# An antibody Fv against the phosphocarrier protein HPr

The starting design was an antibody Fv modelled against the phosphocarrier protein HPr, with its binding loops gathered around a short helix and the loop that follows it. All structures and binding outcomes described here were computed, and none was measured. Residues are numbered sequentially along each chain.

Target sequence: MAAIVSSPVSIVNATGLHARPAANVVNVAKQYQSDIKLVFKAIEANAKSVVSVMGLDVSLGDKIQIKADGPDAQAAITALTQVISSGCGEK

Starting design: VH: QITLKESGPTLVKPTQTLTLTCTVSGFSLTDYHVNWIRQPPGKALEWLGVIFTNGSTFYNAAFMSRLTITKDNSKNQVVLTMNNMDPVDTATYYCARLRISGGLVMFDYWGQGTLVTVSS VL: DIQMTQSPSSLSASVGDRVTITCKASQDVGSDLAWYQQKPGKAPKLLIYDASSLQTGVPDRFSGSGYGTDFTFTISSLQPEDIATYFCQQLFYFPITFGQGTKLEIK

Computed backbone of the complex, before any changes:
Amino acid sequence: MAAIVSSPVSIVNATGLHARPAANVVNVAKQYQSDIKLVFKAIEANAKSVVSVMGLDVSLGDKIQIKADGPDAQAAITALTQVISSGCGEK
Amino acid sequence: QITLKESGPTLVKPTQTLTLTCTVSGFSLTDYHVNWIRQPPGKALEWLGVIFTNGSTFYNAAFMSRLTITKDNSKNQVVLTMNNMDPVDTATYYCARLRISGGLVMFDYWGQGTLVTVSS
Amino acid sequence: DIQMTQSPSSLSASVGDRVTITCKASQDVGSDLAWYQQKPGKAPKLLIYDASSLQTGVPDRFSGSGYGTDFTFTISSLQPEDIATYFCQQLFYFPITFGQGTKLEIK
Repeated sequence: MAAIVSSPVSIVNATGLHARPAANVVNVAKQYQSDIKLVFKAIEANAKSVVSVMGLDVSLGDKIQIKADGPDAQAAITALTQVISSGCGEK
Repeated sequence: QITLKESGPTLVKPTQTLTLTCTVSGFSLTDYHVNWIRQPPGKALEWLGVIFTNGSTFYNAAFMSRLTITKDNSKNQVVLTMNNMDPVDTATYYCARLRISGGLVMFDYWGQGTLVTVSS
Repeated sequence: DIQMTQSPSSLSASVGDRVTITCKASQDVGSDLAWYQQKPGKAPKLLIYDASSLQTGVPDRFSGSGYGTDFTFTISSLQPEDIATYFCQQLFYFPITFGQGTKLEIK
């Protein structure tokens, strides 16, 4: 299994990846065995750590990529792309 | 080369407001987050809060009613304001840089700390 | 909040001994755990990050291991300059929390 990098995914929720949106993304990422990173401006964050995700400092309108390496990498990218594109559980 | 230094009053009376300044050098506040941590004499470190590169903050709930963290990116300064000081708030106060690199999270640089005594 | 509990609270050992300190998190923190050395009147010095990675400039007699809730810090051969308090830190959730420390003395 090779590492996979998603196409750019836009942040569409008002607060970006702070607190509750970050927790929602982390909860999805933790369901997968793969090593998962969120990438912003060449900085990588552990998608399974709320502190790491919040520390990316991503805001509405920013674009990020999802990098996954492991047996379920494509499923992880698909799920994370969907939760992020849908606003991370925030309207 | 990379430094953080805390400055401000070392003696504060009960009920007064504490203001501490963390002056940073060797990096930009637009690139790194800065945290405030304190250590009461002989006790464990207590994390107070963080200010992110975009200016948003996250505070420890135990302190959030009386704590404010702000910054001025152009002056390389991060400011802690803590209202209604009490003798139990006597501690050494530190600022520290939060680094995220390759999915790793660490406080890689700390200031030397400043002791703040709260007494009549 | 995640509680970080260290054992033992204090420890006395001879130069050359292997020293082991444990840290238990009340919740799963993955590998987002660090170990620090602190000498009196000084700021904490980062020794180990990501549970097991050695910070630049730290001697290789220091090591860390663990994942999730149970973590171990080891000094393979104690040196006189290792007298200090050691503590763990989780960086998985806010608020960031620290262990209460283990005071290490030389016999």

Heavy His33, in CDR-H1, hydrogen-bonded to the backbone of target Gly55. In CDR-H2, heavy Phe52 and Phe58 lay against target Met54, while heavy Thr53 and Asn54 hydrogen-bonded to target Asp57. CDR-H3 covered target Ser52 and reached the strand at target Glu44. The light chain met target residues Lys48 to Val51, mainly through CDR-L3. This design was the first reference, the running best on which each round was built and against which it was judged.

## Round 1: heavy Gly102→Arg

Heavy Gly102→Arg was predicted to be a large setback. This CDR-H3 glycine had only grazed target Lys37 and Glu44, and the variant could not be placed reliably. Arginine may have been too bulky, or the loop may have needed glycine's backbone freedom.

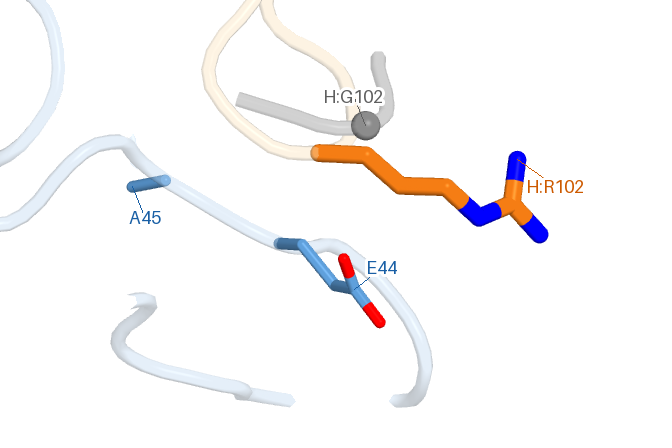
Heavy Gly102→Arg overlaid on the reference pose, with the old residue in gray, the new in orange, and target Glu44 and Ala45 in blue. In every panel, a dashed line is a polar contact in that particular model; the discussion ignores those that don't recur across predictions.

## Round 2: light Leu91→Ile

When light Leu91→Ile was put into the binder, predicted affinity fell. The leucine, in CDR-L3, had made only marginal contact with target Ser49 and Val51, and the variant's binding geometry was uncertain. Such light contacts did not explain the loss.

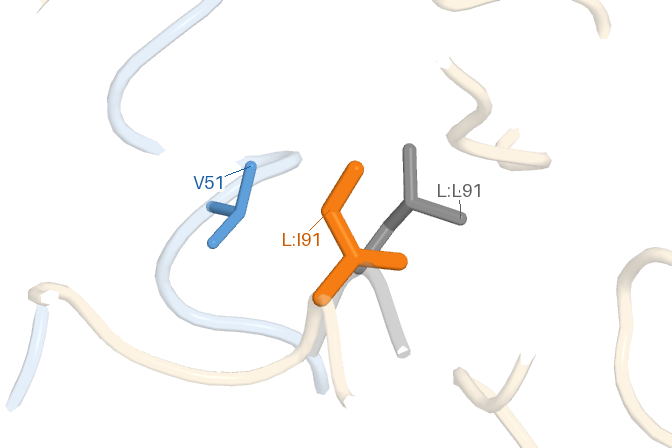
Light Leu91→Ile beside target Val51.

## Round 3: heavy Thr53→Asp

Once heavy Thr53→Asp was introduced, the Fv became a far weaker binder in the model. Threonine had hydrogen-bonded to target Asp57 through both backbone and side chain. No dependable structure emerged for the variant, but repulsion between two neighboring carboxylates was a plausible cause.

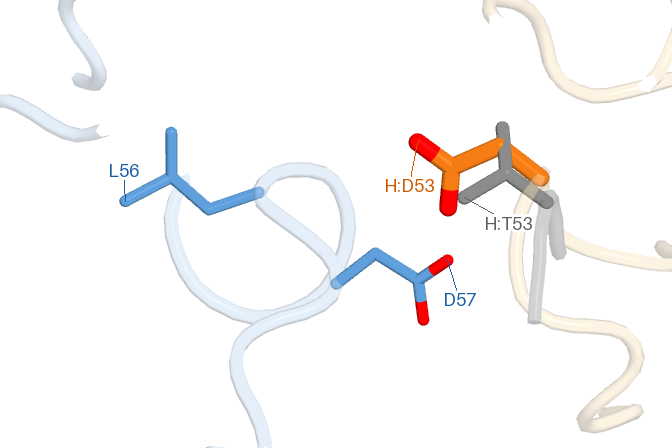
Heavy Thr53→Asp overlaid on the reference pose, with target Leu56 and Asp57.

## Round 4: heavy Phe52→His

Heavy Phe52→His was computed to be a severe setback. The phenyl ring had rested across target Met54, Gly55 and Asp57, where the helix gives way to the loop. The variant's placement was unresolved, but histidine's smaller, more polar ring probably covered this surface less well.

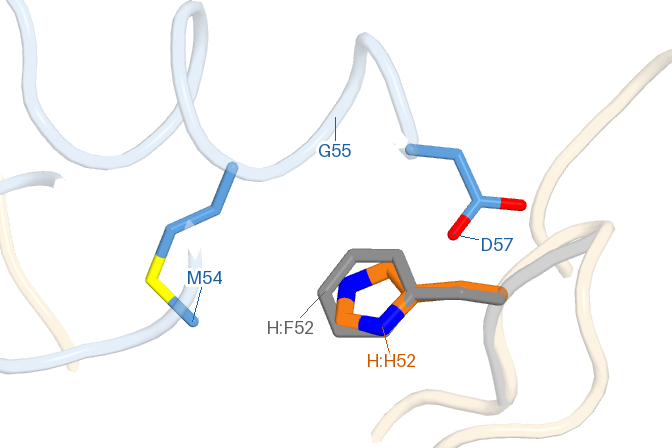
Heavy Phe52→His superimposed on the reference pose, with target Met54, Gly55 and Asp57.

## Round 5: heavy His33→Gln

With heavy His33→Gln in the binder, predicted affinity fell sharply. Histidine had lain against target Gly55 and Asp57 while hydrogen-bonding to the glycine's backbone. Glutamine can also donate a hydrogen bond, but may have lacked the ring's rigid fit. Its own contacts could not be assigned.

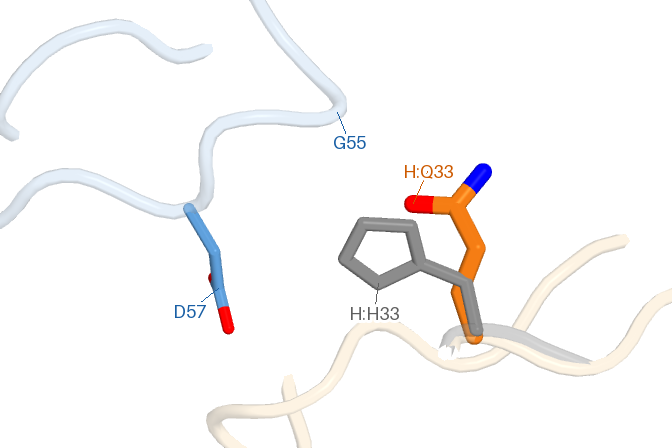
Heavy His33→Gln overlaid on the reference pose, with target Gly55 and Asp57.

## Round 6: heavy His33→Thr

Heavy His33→Thr made the Fv a much weaker predicted binder. The modelled complex was unreliable, but the short, branched threonine was probably unable to reach the backbone of target Gly55 as histidine had.

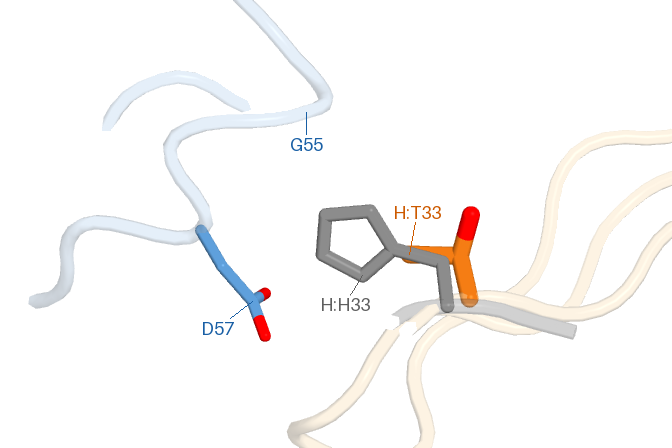
Heavy His33→Thr near target Gly55 and Asp57.

## Round 7: heavy His33→Asn

Heavy His33→Asn was a predicted setback. Asparagine can mimic one of histidine's ring nitrogens, though no trustworthy structure showed whether the bond to target Gly55 survived. The losses with three different polar replacements suggested that the ring's shape mattered along with its hydrogen bond.

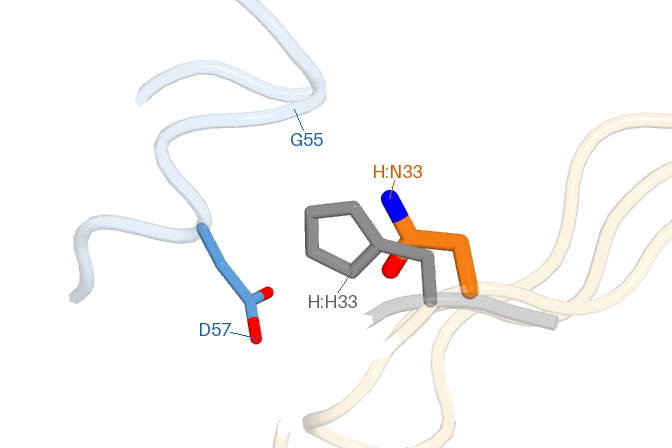
Heavy His33→Asn with target Gly55 and Asp57.

## Round 8: light Leu91→Phe

When light Leu91→Phe entered the binder, computed affinity dropped. What replaced leucine's glancing contacts with target Ser49 and Val51 remained unclear. Since both an isomer and a larger ring had fared worse, leucine may have served to support the shape of the binding loops.

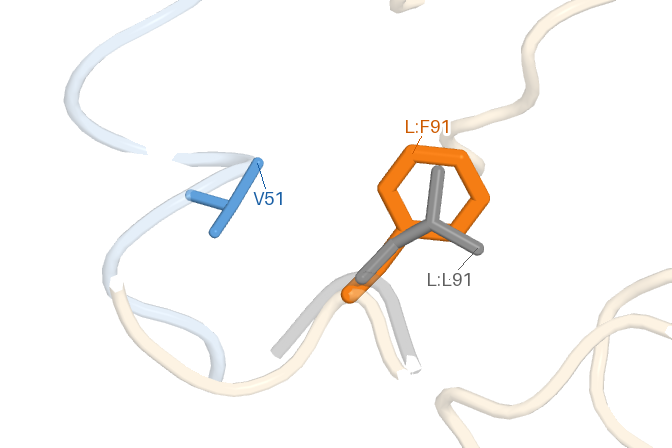
Light Leu91→Phe superimposed on the reference pose, with target Val51.

## Round 9: heavy Phe52→Asn

Once heavy Phe52→Asn was introduced, modelled binding became far weaker. The variant had no well-defined position on HPr. As with histidine, the likely cost was the broad nonpolar face that had covered target Met54 and Gly55. The starting design remained the reference.

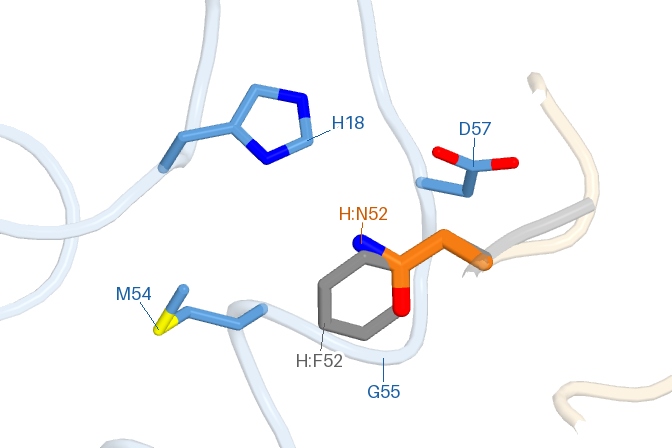
Heavy Phe52→Asn overlaid on the reference pose, with target His18, Met54, Gly55 and Asp57.

## Round 10: light Tyr93→Asp

Light Tyr93→Asp was predicted to be an improvement, and the variant became the reference. At this CDR-L3 position, aspartate lay against target Val50 just as tyrosine had, while light Asp32 lost its hydrogen bond to target Ser49. These contacts did not account for the gain. Longer-range attraction to target Lys30 was one possibility, although no salt bridge appeared.

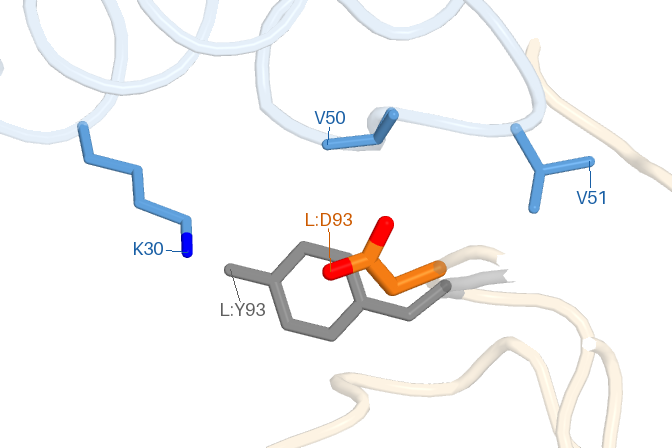
Light Tyr93→Asp with target Lys30, Val50 and Val51.

## Round 11: heavy Phe52→Asn

When heavy Phe52→Asn was put into the reference carrying light Asp93, predicted affinity fell. This time the variant's contacts could be read. Phenylalanine had pressed against target His18, Met54, Gly55 and Asp57, whereas asparagine merely brushed Met54 and Asp57, which supported lost packing as the cause. Light Asp32 regained its bond to target Ser49, but the substitution was not kept.

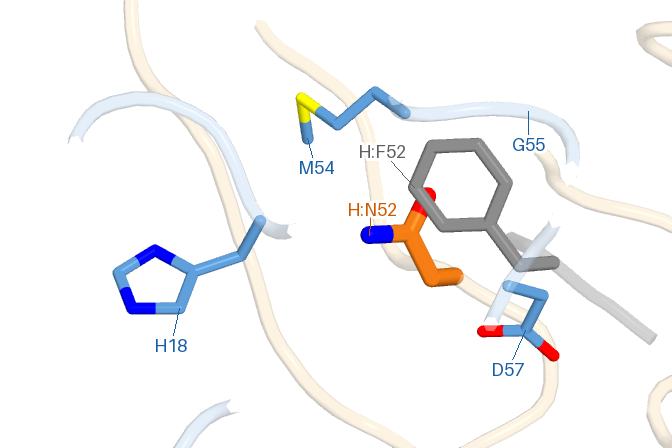
Heavy Phe52→Asn beside target His18, Met54, Gly55 and Asp57.

## Round 12: heavy Asn54→His

After heavy Asn54→His, the Fv was expected to bind about as tightly as before. Both residues leaned on target Asp57 and hydrogen-bonded to it through their backbone, a bond that needs no particular side chain. The ring added no new partner, and the reference kept asparagine.

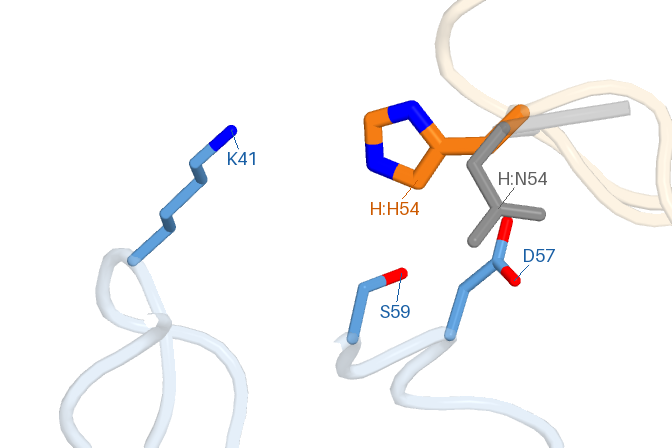
Heavy Asn54→His with target Lys41, Asp57 and Ser59.

## Round 13: heavy Asn54→Arg

Heavy Asn54→Arg was computed to be a large improvement and joined light Asp93 in the reference. Arginine preserved asparagine's contacts with target Asp57 and added a hydrogen bond to that residue's backbone. It also lay against target Phe40 and formed a salt bridge with target Asp62. Its length and positive charge apparently engaged a site that asparagine and histidine had not reached.

These gains seemed to outweigh a close approach to the like-charged target Lys41. Elsewhere, heavy Ser56 gained a hydrogen bond to target Asp57, and light Asp32 recovered its bond to target Ser49. Heavy Thr53 lost both bonds to target Asp57, and heavy Phe58 lost contact with target Ala19.

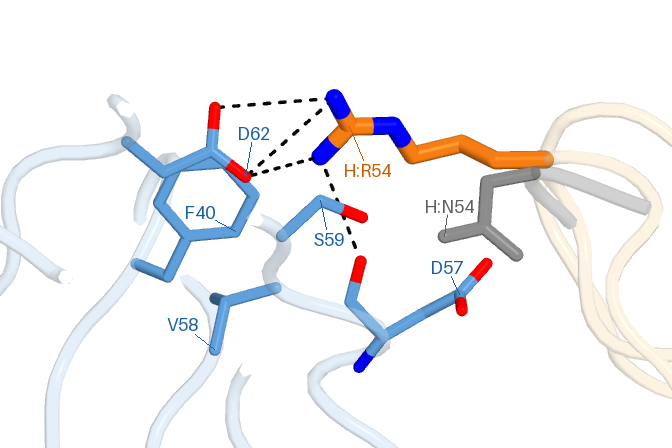
Heavy Asn54→Arg with target Phe40, Asp57, Val58, Ser59 and Asp62.

## Round 14: heavy Thr53→Tyr

With heavy Thr53→Tyr in the binder, predicted affinity rose, and the substitution was carried forward. Threonine had by now kept only faint contact with target Asp57. Tyrosine spread across target Ile43, Leu56 and Asp57 and hydrogen-bonded to the Leu56 backbone. It probably filled unused space without bringing the negative charge that aspartate had placed here.

Other contacts formed as well. The backbones of heavy Gly55 and Gly103 bonded to target Asp57 and Ser52, respectively, and heavy Val105 met target Val51.

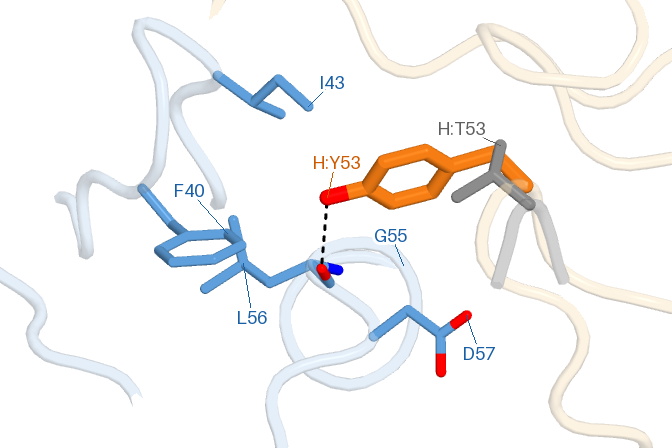
Heavy Thr53→Tyr with target Phe40, Ile43, Gly55, Leu56 and Asp57.

## Round 15: heavy Ile100→Leu

Once heavy Ile100→Leu was introduced, modelled binding became neither clearly tighter nor weaker. Leucine retained this CDR-H3 position's contacts with target Ser52 and Gly55 and added one with target Ile43, to no evident benefit. The two isomers seemed to serve about equally well, and the reference kept isoleucine.

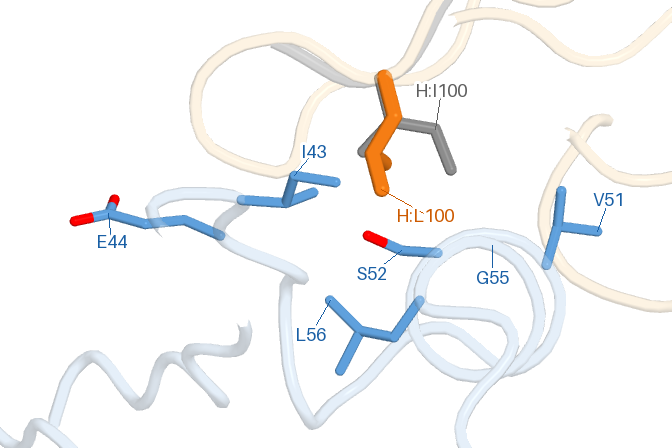
Heavy Ile100→Leu with target Ile43, Glu44, Val51, Ser52, Gly55 and Leu56.

## Heavy Thr53→Tyr/heavy Asn54→Arg/light Tyr93→Asp

The best design overall was the variant from round 14, which carried these three substitutions. It was predicted to bind far better than the start, and its interface was modelled with confidence.

Final design: VH: QITLKESGPTLVKPTQTLTLTCTVSGFSLTDYHVNWIRQPPGKALEWLGVIFYRGSTFYNAAFMSRLTITKDNSKNQVVLTMNNMDPVDTATYYCARLRISGGLVMFDYWGQGTLVTVSS VL: DIQMTQSPSSLSASVGDRVTITCKASQDVGSDLAWYQQKPGKAPKLLIYDASSLQTGVPDRFSGSGYGTDFTFTISSLQPEDIATYFCQQLFDFPITFGQGTKLEIK

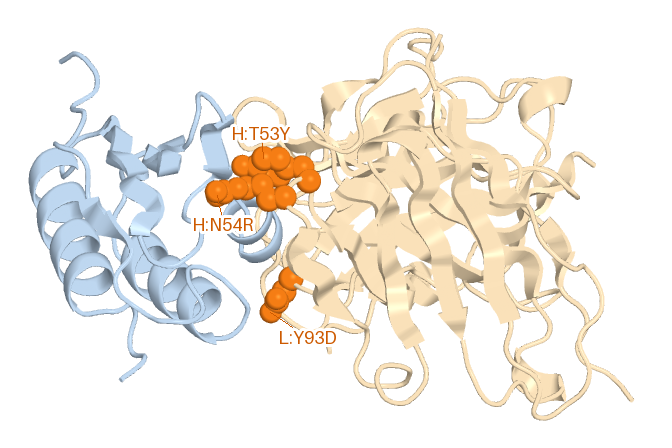
The final complex, with HPr in pale blue, the Fv in pale orange, and the side chains that differ from the start as orange spheres.

The predictions favored a binder that surrounded the target's Met54 to Asp57 segment with rings and hydrogen bonds. Histidine was preferred at heavy 33, facing the backbone of target Gly55, and phenylalanine at heavy 52, over target Met54. Heavy 53 did best with a large, neutral ring able to hydrogen-bond, and heavy 54 with a long, positive side chain reaching target Phe40 and Asp62. Either isoleucine or leucine suited heavy 100. Leucine was favored at light 91 and aspartate over tyrosine at light 93, for reasons the contacts left open.

The same predictions argued against smaller polar residues at heavy 52, amides or threonine at heavy 33, and a negative charge at heavy 53 beside target Asp57. They also disfavored arginine in place of heavy Gly102 and isoleucine or phenylalanine at light 91, even though both positions had made little contact with HPr.